Researcher: The target is a phosphopantetheine attachment site from Actinomycetes: MIDTSTGSTPQPAFDPAPRQPTAESLARWLVQHVAAYTRLSADAIDRTAPLTGYGLDSVAALSLCGDIEDEFDLAVEPTVAWDHPTVEALVAYLLDALGPRPETA

The starting nanobody is: QVQLVESGGGLVQSGDSLRLSCTASGRTFSKLVLGWYRQAPGKRRELVADIFSRGSKYYADSVKGRFTISRDNTKDTVYLQMNSLKPEDTAVYYCNAEDIRERADYWGKGTQVTVSS

Computed backbone of the complex, before any changes:
């Protein structure tokens, strides 16, 4: 079988619209960590605003670098939060460091 | 490749609790970002909660305070504890696993949760 019904009857319980791009996961993760380091609500963190505007100091920036390496197994420069000073810029940098999305199979 | 199997859905009444489970197989579970999405009839699939490998968690505003995500890496399982259920929580709930390093994600087939008033 199985089931022509397996292949021929779309189940209402399954919708194959994947909406989990790596960029969005990285952005959510970064916002949560910046919010934690600065003692702000995650809702207060604008992904396009400079992180220094939230009071992210050099100790927090180094902590972010270490947390990125621990979470994502990426080697990043200790200056990463200064070189890429917004959540959006950090996401772009990290995506480049991760390499292209595997397209085939 | 990661295969995900959800369980724990069902029909409950408003105010009840339900616990969803999702068991993964096929690669190192502890490195994955694990999440629950839901899709109600006629609506887009939305992220409900996720949990990163080191425990950082996110919740949608509509479920904060009522739902709790957790993971048990020894059982390769992620859980969604859903308390104080409301009719608007009715949806198919999908497990998602994302391998950030490999830029790949995997989906379960979903489990129906129906909350009657």
């Amino acid at each position: 079988m199985i089931d022509t019904s397996t292949g021929s009857t779309p189940q209402p319980a399954f919708d194959p619209a994947p909406r989990q791009p790596t960029a969005e996961s990285l952005a959510r993760w970064l916002v949560q960590h910046v919010a934690a380091y600065t003692r702000l609500s995650a809702d207060a963190i604008d992904r396009t605003a400079p992180l220094t505007g939230y009071g992210l100091d050099s100790v927090a920036a180094l902590s972010l670098c270490g947390d990125i390496e621990d979470e994502f197994d990426l080697a990043v420069e200790p200056t990463v939060a200064w070189d890429h000073p917004t959540v959006e810029a950090l996401v772009a940098y990290l995506l480049d460091a991760l390499g292209p999305r595997p397209e085939t199979a | 490749q990661v295969q995900l199997v959800e369980s724990g859905g069902g029909l409950v009444q408003s105010g009840d609790s339900l616990r969803l489970s999702c068991t993964a197989s096929g690669r190192t579970f502890s490195k994955l970002v694990l999440g629950w999405y839901r899709q109600a009839p006629g609506k887009r699939r939305e992220l409900v909660a996720d949990i990163f490998s080191r425990g950082s968690k996110y919740y949608a505003d509509s479920v904060k305070g009522r739902f709790t995500i957790s993971r048990d890496n020894t059982k390769d399982t992620v859980y969604l504890q859903m308390n104080s259920l409301k009719p608007e929580d009715t949806a198919v709930y999908y497990c998602n696993a994302e391998d950030i390093r490999e830029r790949a994600d995997y989906w379960g087939k979903g489990t129906q949760v129906t909350v009657s008033s």

How does it sit, numbering each chain sequentially?

Modeller: Every structure and binding outcome here is computed, with no measurement behind it. In the binder's CDR2, F52 lies against target S25, W29, E71 and F72, D50 forms a salt bridge with target R28, and S53 hydrogen-bonds to target E71. In CDR3, E98 hydrogen-bonds to target T22 and S25, while I100 rests on target T22, F72 and L98. This design is the current lead.

Researcher: Is F52E+R54K+N96T+D105P a gain-of-affinity combination?

Modeller: No, predicted affinity falls sharply, and no reliable pose emerges. Replacing the binder's F52 ring with a negative charge beside target E71 is a plausible cause, though the changes cannot be separated.

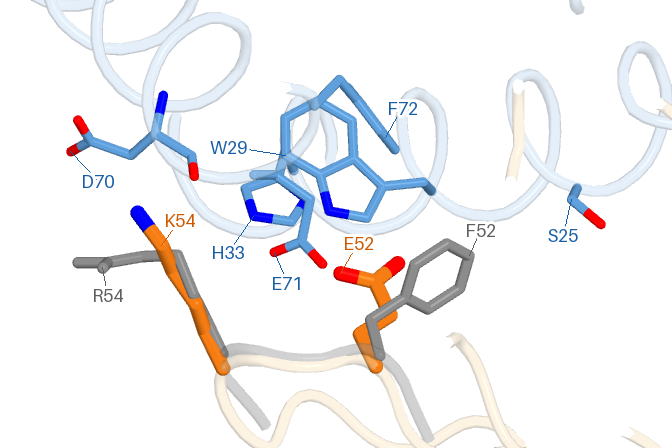
F52E and R54K laid onto the earlier pose near target W29, D70, E71 and F72, with old side chains gray, new ones orange and target residues blue. The close-ups each come from a single predicted structure, whose polar contacts are dashed; some don't hold up in repeat predictions, and the text doesn't count them.

Researcher: Does F52W+K57P+I100H+E102L leave binding better or worse than the current lead?

Modeller: Much worse, as modelled. Binder W52 additionally reaches target L26, but H100 loses target T22 and L98, and binder S53 and R54 lose contacts around target E71. The bulkier ring or the proline may disturb CDR2.

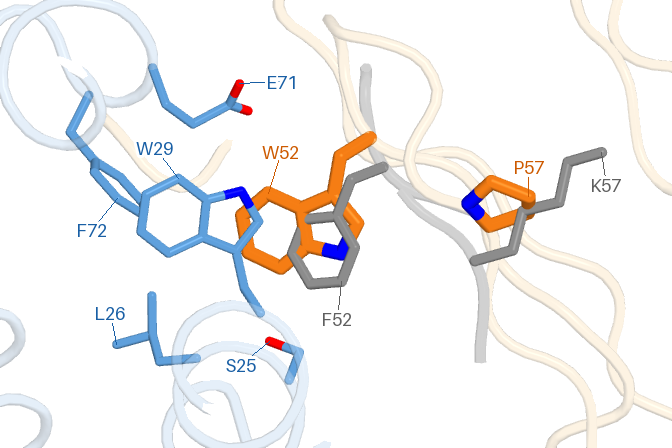
F52W and K57P with target S25, L26, W29, E71 and F72.

Researcher: Does V33L+S53T+R54P+R103L gain or lose affinity?

Modeller: It is predicted to lose heavily, and its placement is uncertain. Proline could distort CDR2 beside target E71, while leucine cannot match the side-chain hydrogen bonding available to binder R103, which bonds to target G99 in the current lead.

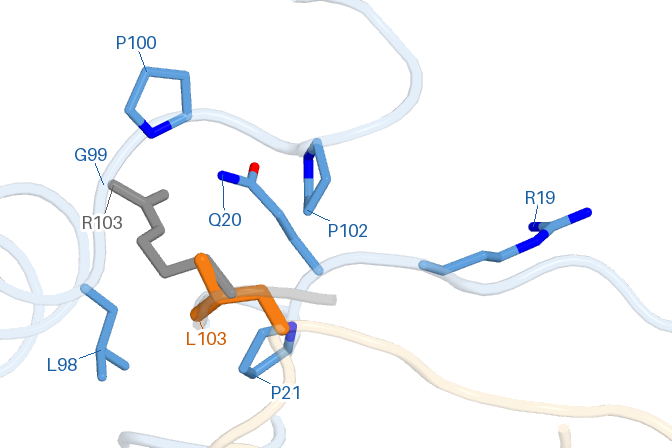
R103L with target L98, G99, P100 and P102.

Researcher: Does K31R+F52S+S53K+S56Q hold the target more tightly?

Modeller: Seemingly not; its modelled grip loosens greatly. Binder K53 gains a salt bridge to target D73, and Q56 engages target W29, Q32 and H33. But little S52 only grazes the surface that phenylalanine covers, suggesting that polar gains cannot replace that packing.

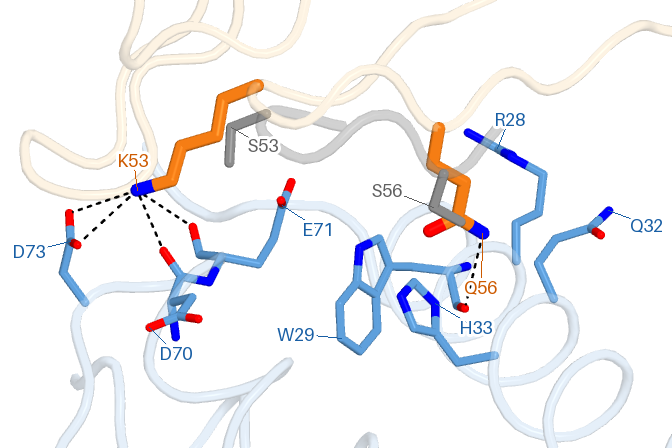
S53K and S56Q with target W29, Q32, H33, D70, E71 and D73.

Researcher: Is E102L a gain-of-affinity change?

Modeller: No, predicted affinity is about the same, so the current lead stays. The leucine settles against target P102, which glutamate hardly reaches, and its backbone bonds to target R101. Contacts with this probably flexible tail may be worth little.

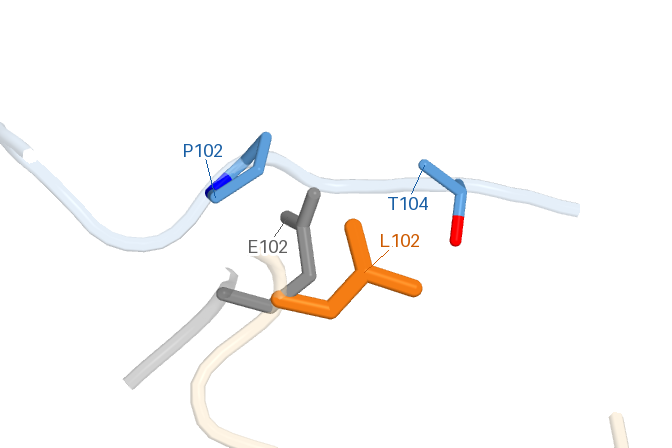
E102L with target P102 and T104.

Researcher: Is binding better or worse with F52Y+Y58L+E98F+D105I?

Modeller: Far worse in the prediction, with no dependable pose. Phenylalanine cannot supply binder E98's hydrogen bonds to target T22 and S25, and the rings lying on target W29 and R28 change too. Any of these could matter.

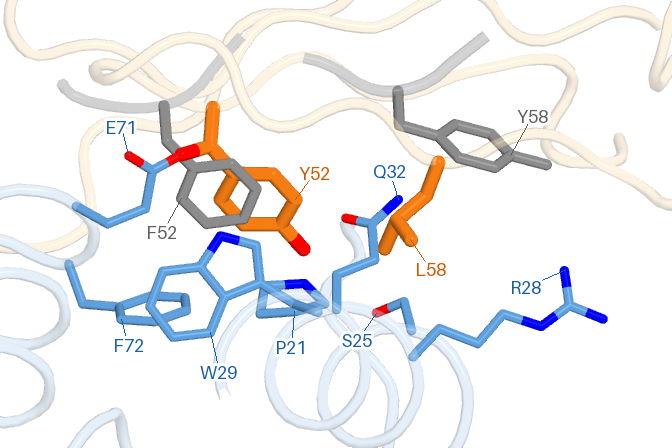
F52Y and Y58L with target S25, R28, W29, E71 and F72.

Researcher: Tell me whether F52N+D105G gains or loses affinity.

Modeller: Predicted affinity drops steeply, and the binder finds no convincing position. Its D105 has no stable target contact to lose, so I suspect the missing F52 ring, although glycine could also loosen CDR3.

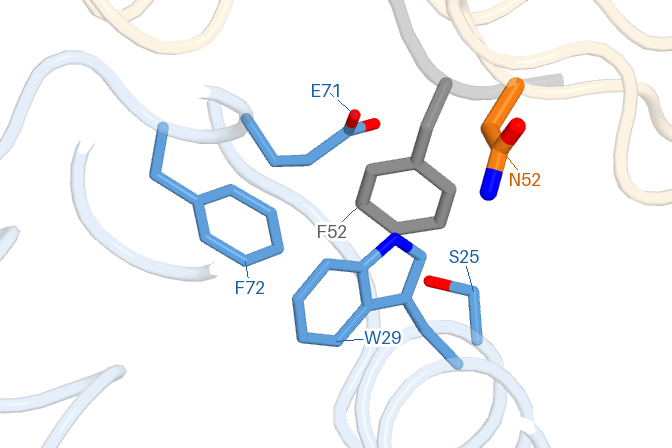
F52N with target S25, W29, E71 and F72.

Researcher: Does A104V+D105E hold on more tightly?

Modeller: Seemingly yes; its computed grip improves, making it the current lead. Neither original residue touches the target steadily. Binder E105, one carbon longer than aspartate, now pairs with target R19 and rests on P21, while binder K64 gains a salt bridge to target D43. V104 makes no lasting contact but could contribute indirectly.

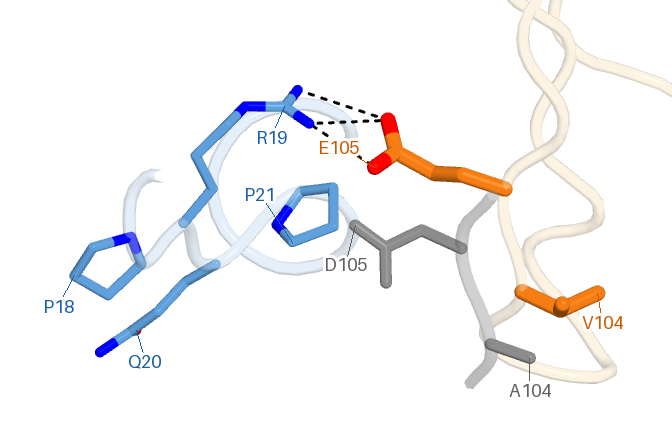
D105E and A104V with target P18, R19, Q20 and P21.

Researcher: Is S56T a gain-of-affinity change?

Modeller: Yes, predicted affinity improves, and this becomes the current lead. Serine only brushes target W29, Q32 and H33. Threonine nestles against the first two and hydrogen-bonds to the third, so its extra methyl probably improves the fit. Binder R101 also gains a hydrogen bond to target D73's backbone.

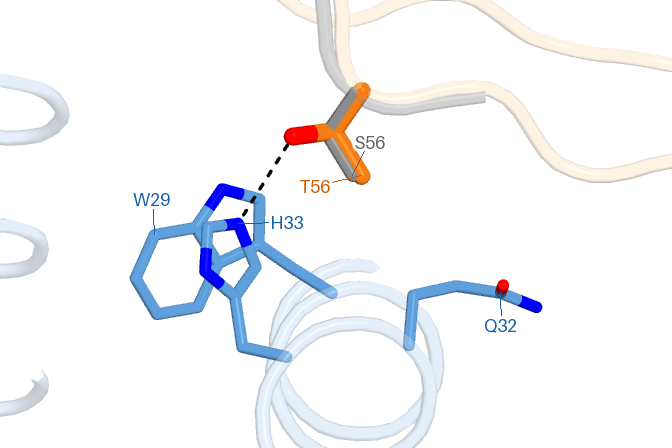
S56T with target W29, Q32 and H33.

Researcher: Does Y58F+Y106P bind better or worse than the current lead?

Modeller: Much worse, by the prediction. Binder F58 still lies on target R28, and position 106 has no steady contact either way. However, binder Y37 and E105 lose their bonds to target R19, perhaps because proline reshapes the base of CDR3.

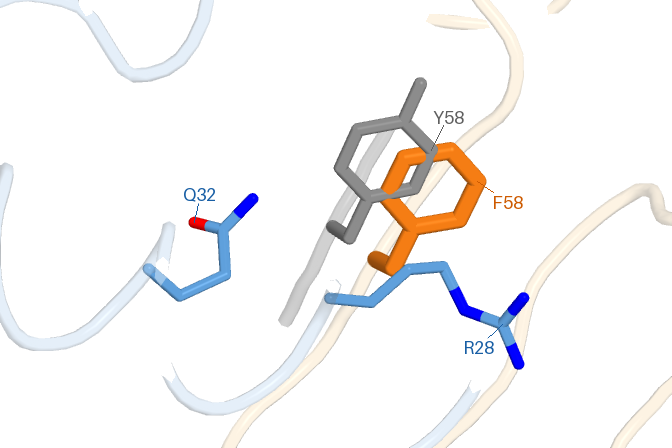
Y58F with target R28 and Q32.

Researcher: Does S53A+K57I+Y58N+D99N gain or lose affinity?

Modeller: It gains predicted affinity and becomes the current lead. Binder N58 keeps contact with target R28 and adds packing and a hydrogen bond to target Q32. A53 gives up serine's side-chain bond to target E71 but keeps the backbone one. I57 and N99 make little or no contact. N58 offers the clearest explanation, but it is not tested alone.

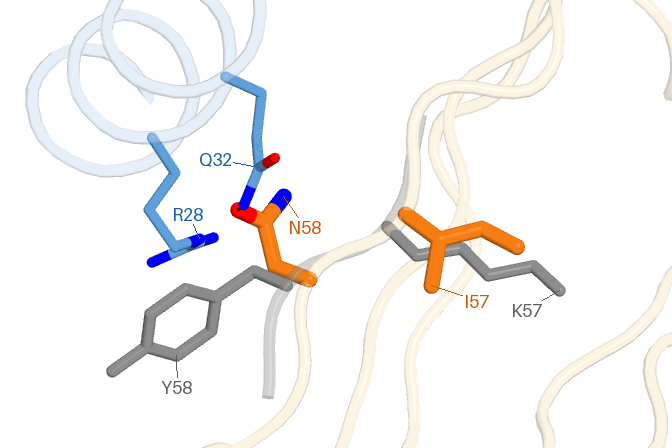
Y58N and K57I with target R28 and Q32.

Researcher: Does F52Y+T56S+I100Y+R101K grip more tightly?

Modeller: Seemingly not; the modelled grip is far weaker, and the pose moves. Both tyrosines hydrogen-bond to target S25, but binder Y52 leaves target F72. S56 surrenders threonine's contacts, K101 loses arginine's hold on target D73 and L74, and N58 loses its bond to target Q32. The larger side chains may be crowding the interface.

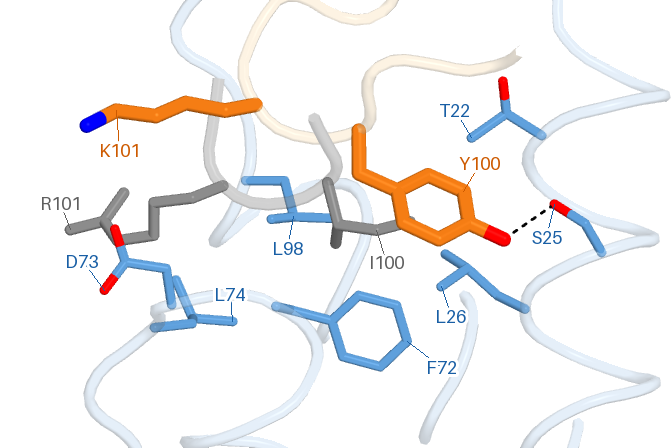
I100Y and R101K with target T22, S25, L26, F72, D73, L74 and L98.

Researcher: Is A53R+R54I+I57M+E98V a gain-of-affinity combination?

Modeller: No, it greatly reduces predicted affinity. Binder R53 forms a salt bridge with target D73, but V98 cannot hydrogen-bond as glutamate does to target T22 and S25. The binder shifts, and both its F52 and I100 come off target F72, which probably outweighs the new pairing.

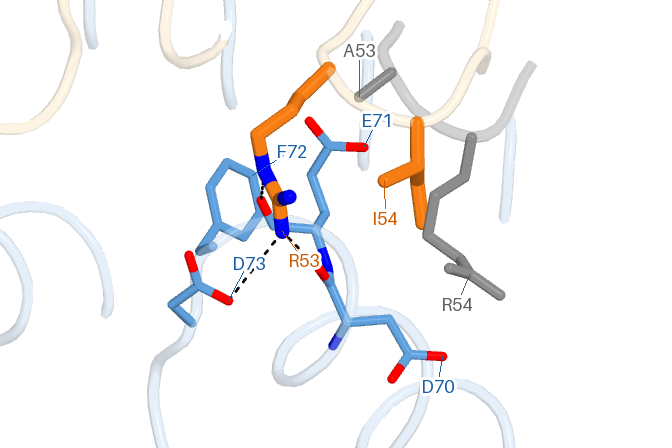
A53R and R54I with target D70, E71, F72 and D73.

Researcher: Does D50M+E102D leave binding better or worse?

Modeller: Far worse, as computed, with no trustworthy pose. Methionine cannot make binder D50's salt bridge to target R28. Since position 102 is peripheral and tolerates leucine, that lost bridge is the likelier cause.

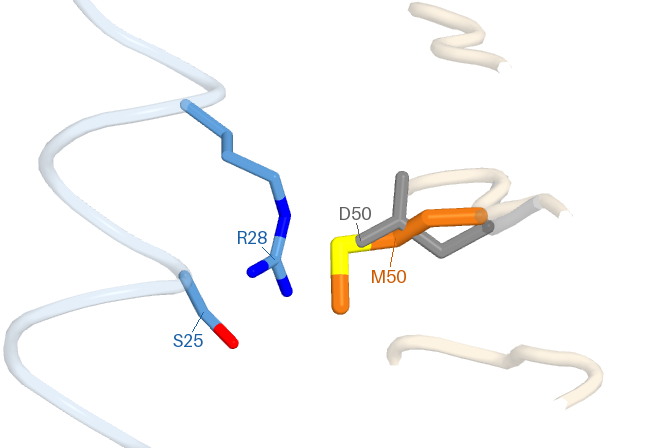
D50M laid onto the earlier pose, with target S25 and R28.

Researcher: Does A53Y+I57N+E98W+R101Y gain or lose affinity?

Modeller: It loses a great deal in the prediction. Binder W98 lies on target T22 and S25 without glutamate's hydrogen bonds. Y101 keeps target D73 and L74, but the pose changes, pulling binder L47 and D50 away from target R28. The added bulk may force that movement.

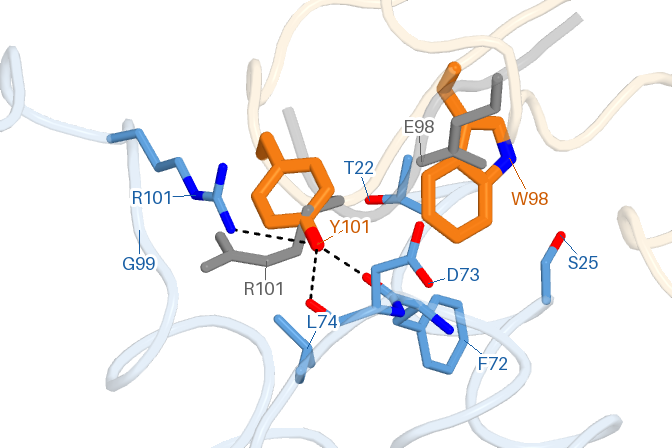
R101Y and E98W with target T22, S25, D73, L74 and R101.

Researcher: Does R54Y+E98A hold on more tightly?

Modeller: Seemingly not; predicted binding weakens drastically, and the pose is unresolved. Alanine removes binder E98's hydrogen-bonding group, while tyrosine removes a positive charge beside target D70 and E71. Either could be responsible.

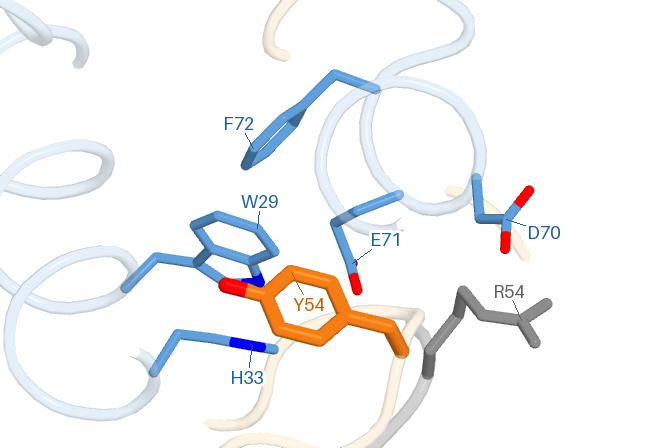
R54Y laid onto the earlier pose, with target W29, H33, D70, E71 and F72.

Researcher: Which design is best overall?

Modeller: The one carrying S53A+S56T+K57I+Y58N+D99N+A104V+D105E. It has a confidently modelled interface and far better predicted binding than the start.

Its sequence is: QVQLVESGGGLVQSGDSLRLSCTASGRTFSKLVLGWYRQAPGKRRELVADIFARGTINYADSVKGRFTISRDNTKDTVYLQMNSLKPEDTAVYYCNAENIRERVEYWGKGTQVTVSS

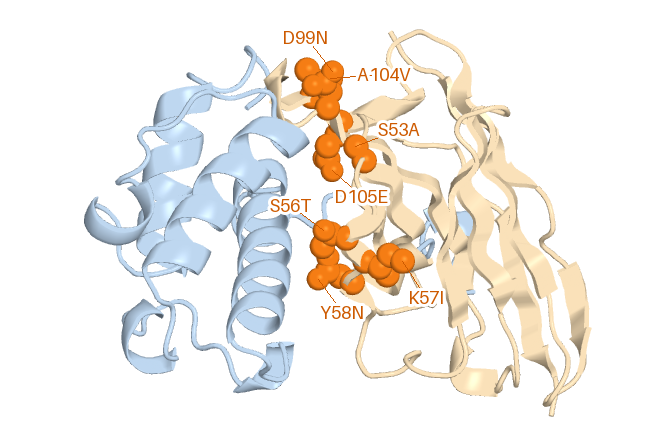
The final complex, with the target pale blue, the binder pale orange and side chains that differ from the start as orange spheres.

Researcher: What does this target want from a binder?

Modeller: The predictions favor phenylalanine at binder position 52 and isoleucine at 100, both against target F72. They also favor two acidic anchors, binder D50 for target R28 and E98 for target T22 and S25. Every design replacing one of these four fares far worse, though always with other changes present.

Around that core, the best-isolated gain is threonine at binder 56, facing target W29, Q32 and H33. Asparagine at 58, reaching target Q32, and glutamate at 105, beside target P21, belong to favored combinations. Binder 53 can be small, since its backbone supplies the bond to target E71.

The predictions argue against trading the core for extra contacts, swapping E98 for a nonpolar residue, or adding bulk that displaces the binder. New prolines in the binding loops appear only in poorly faring designs, and extra contact with the target's tail brings no clear benefit.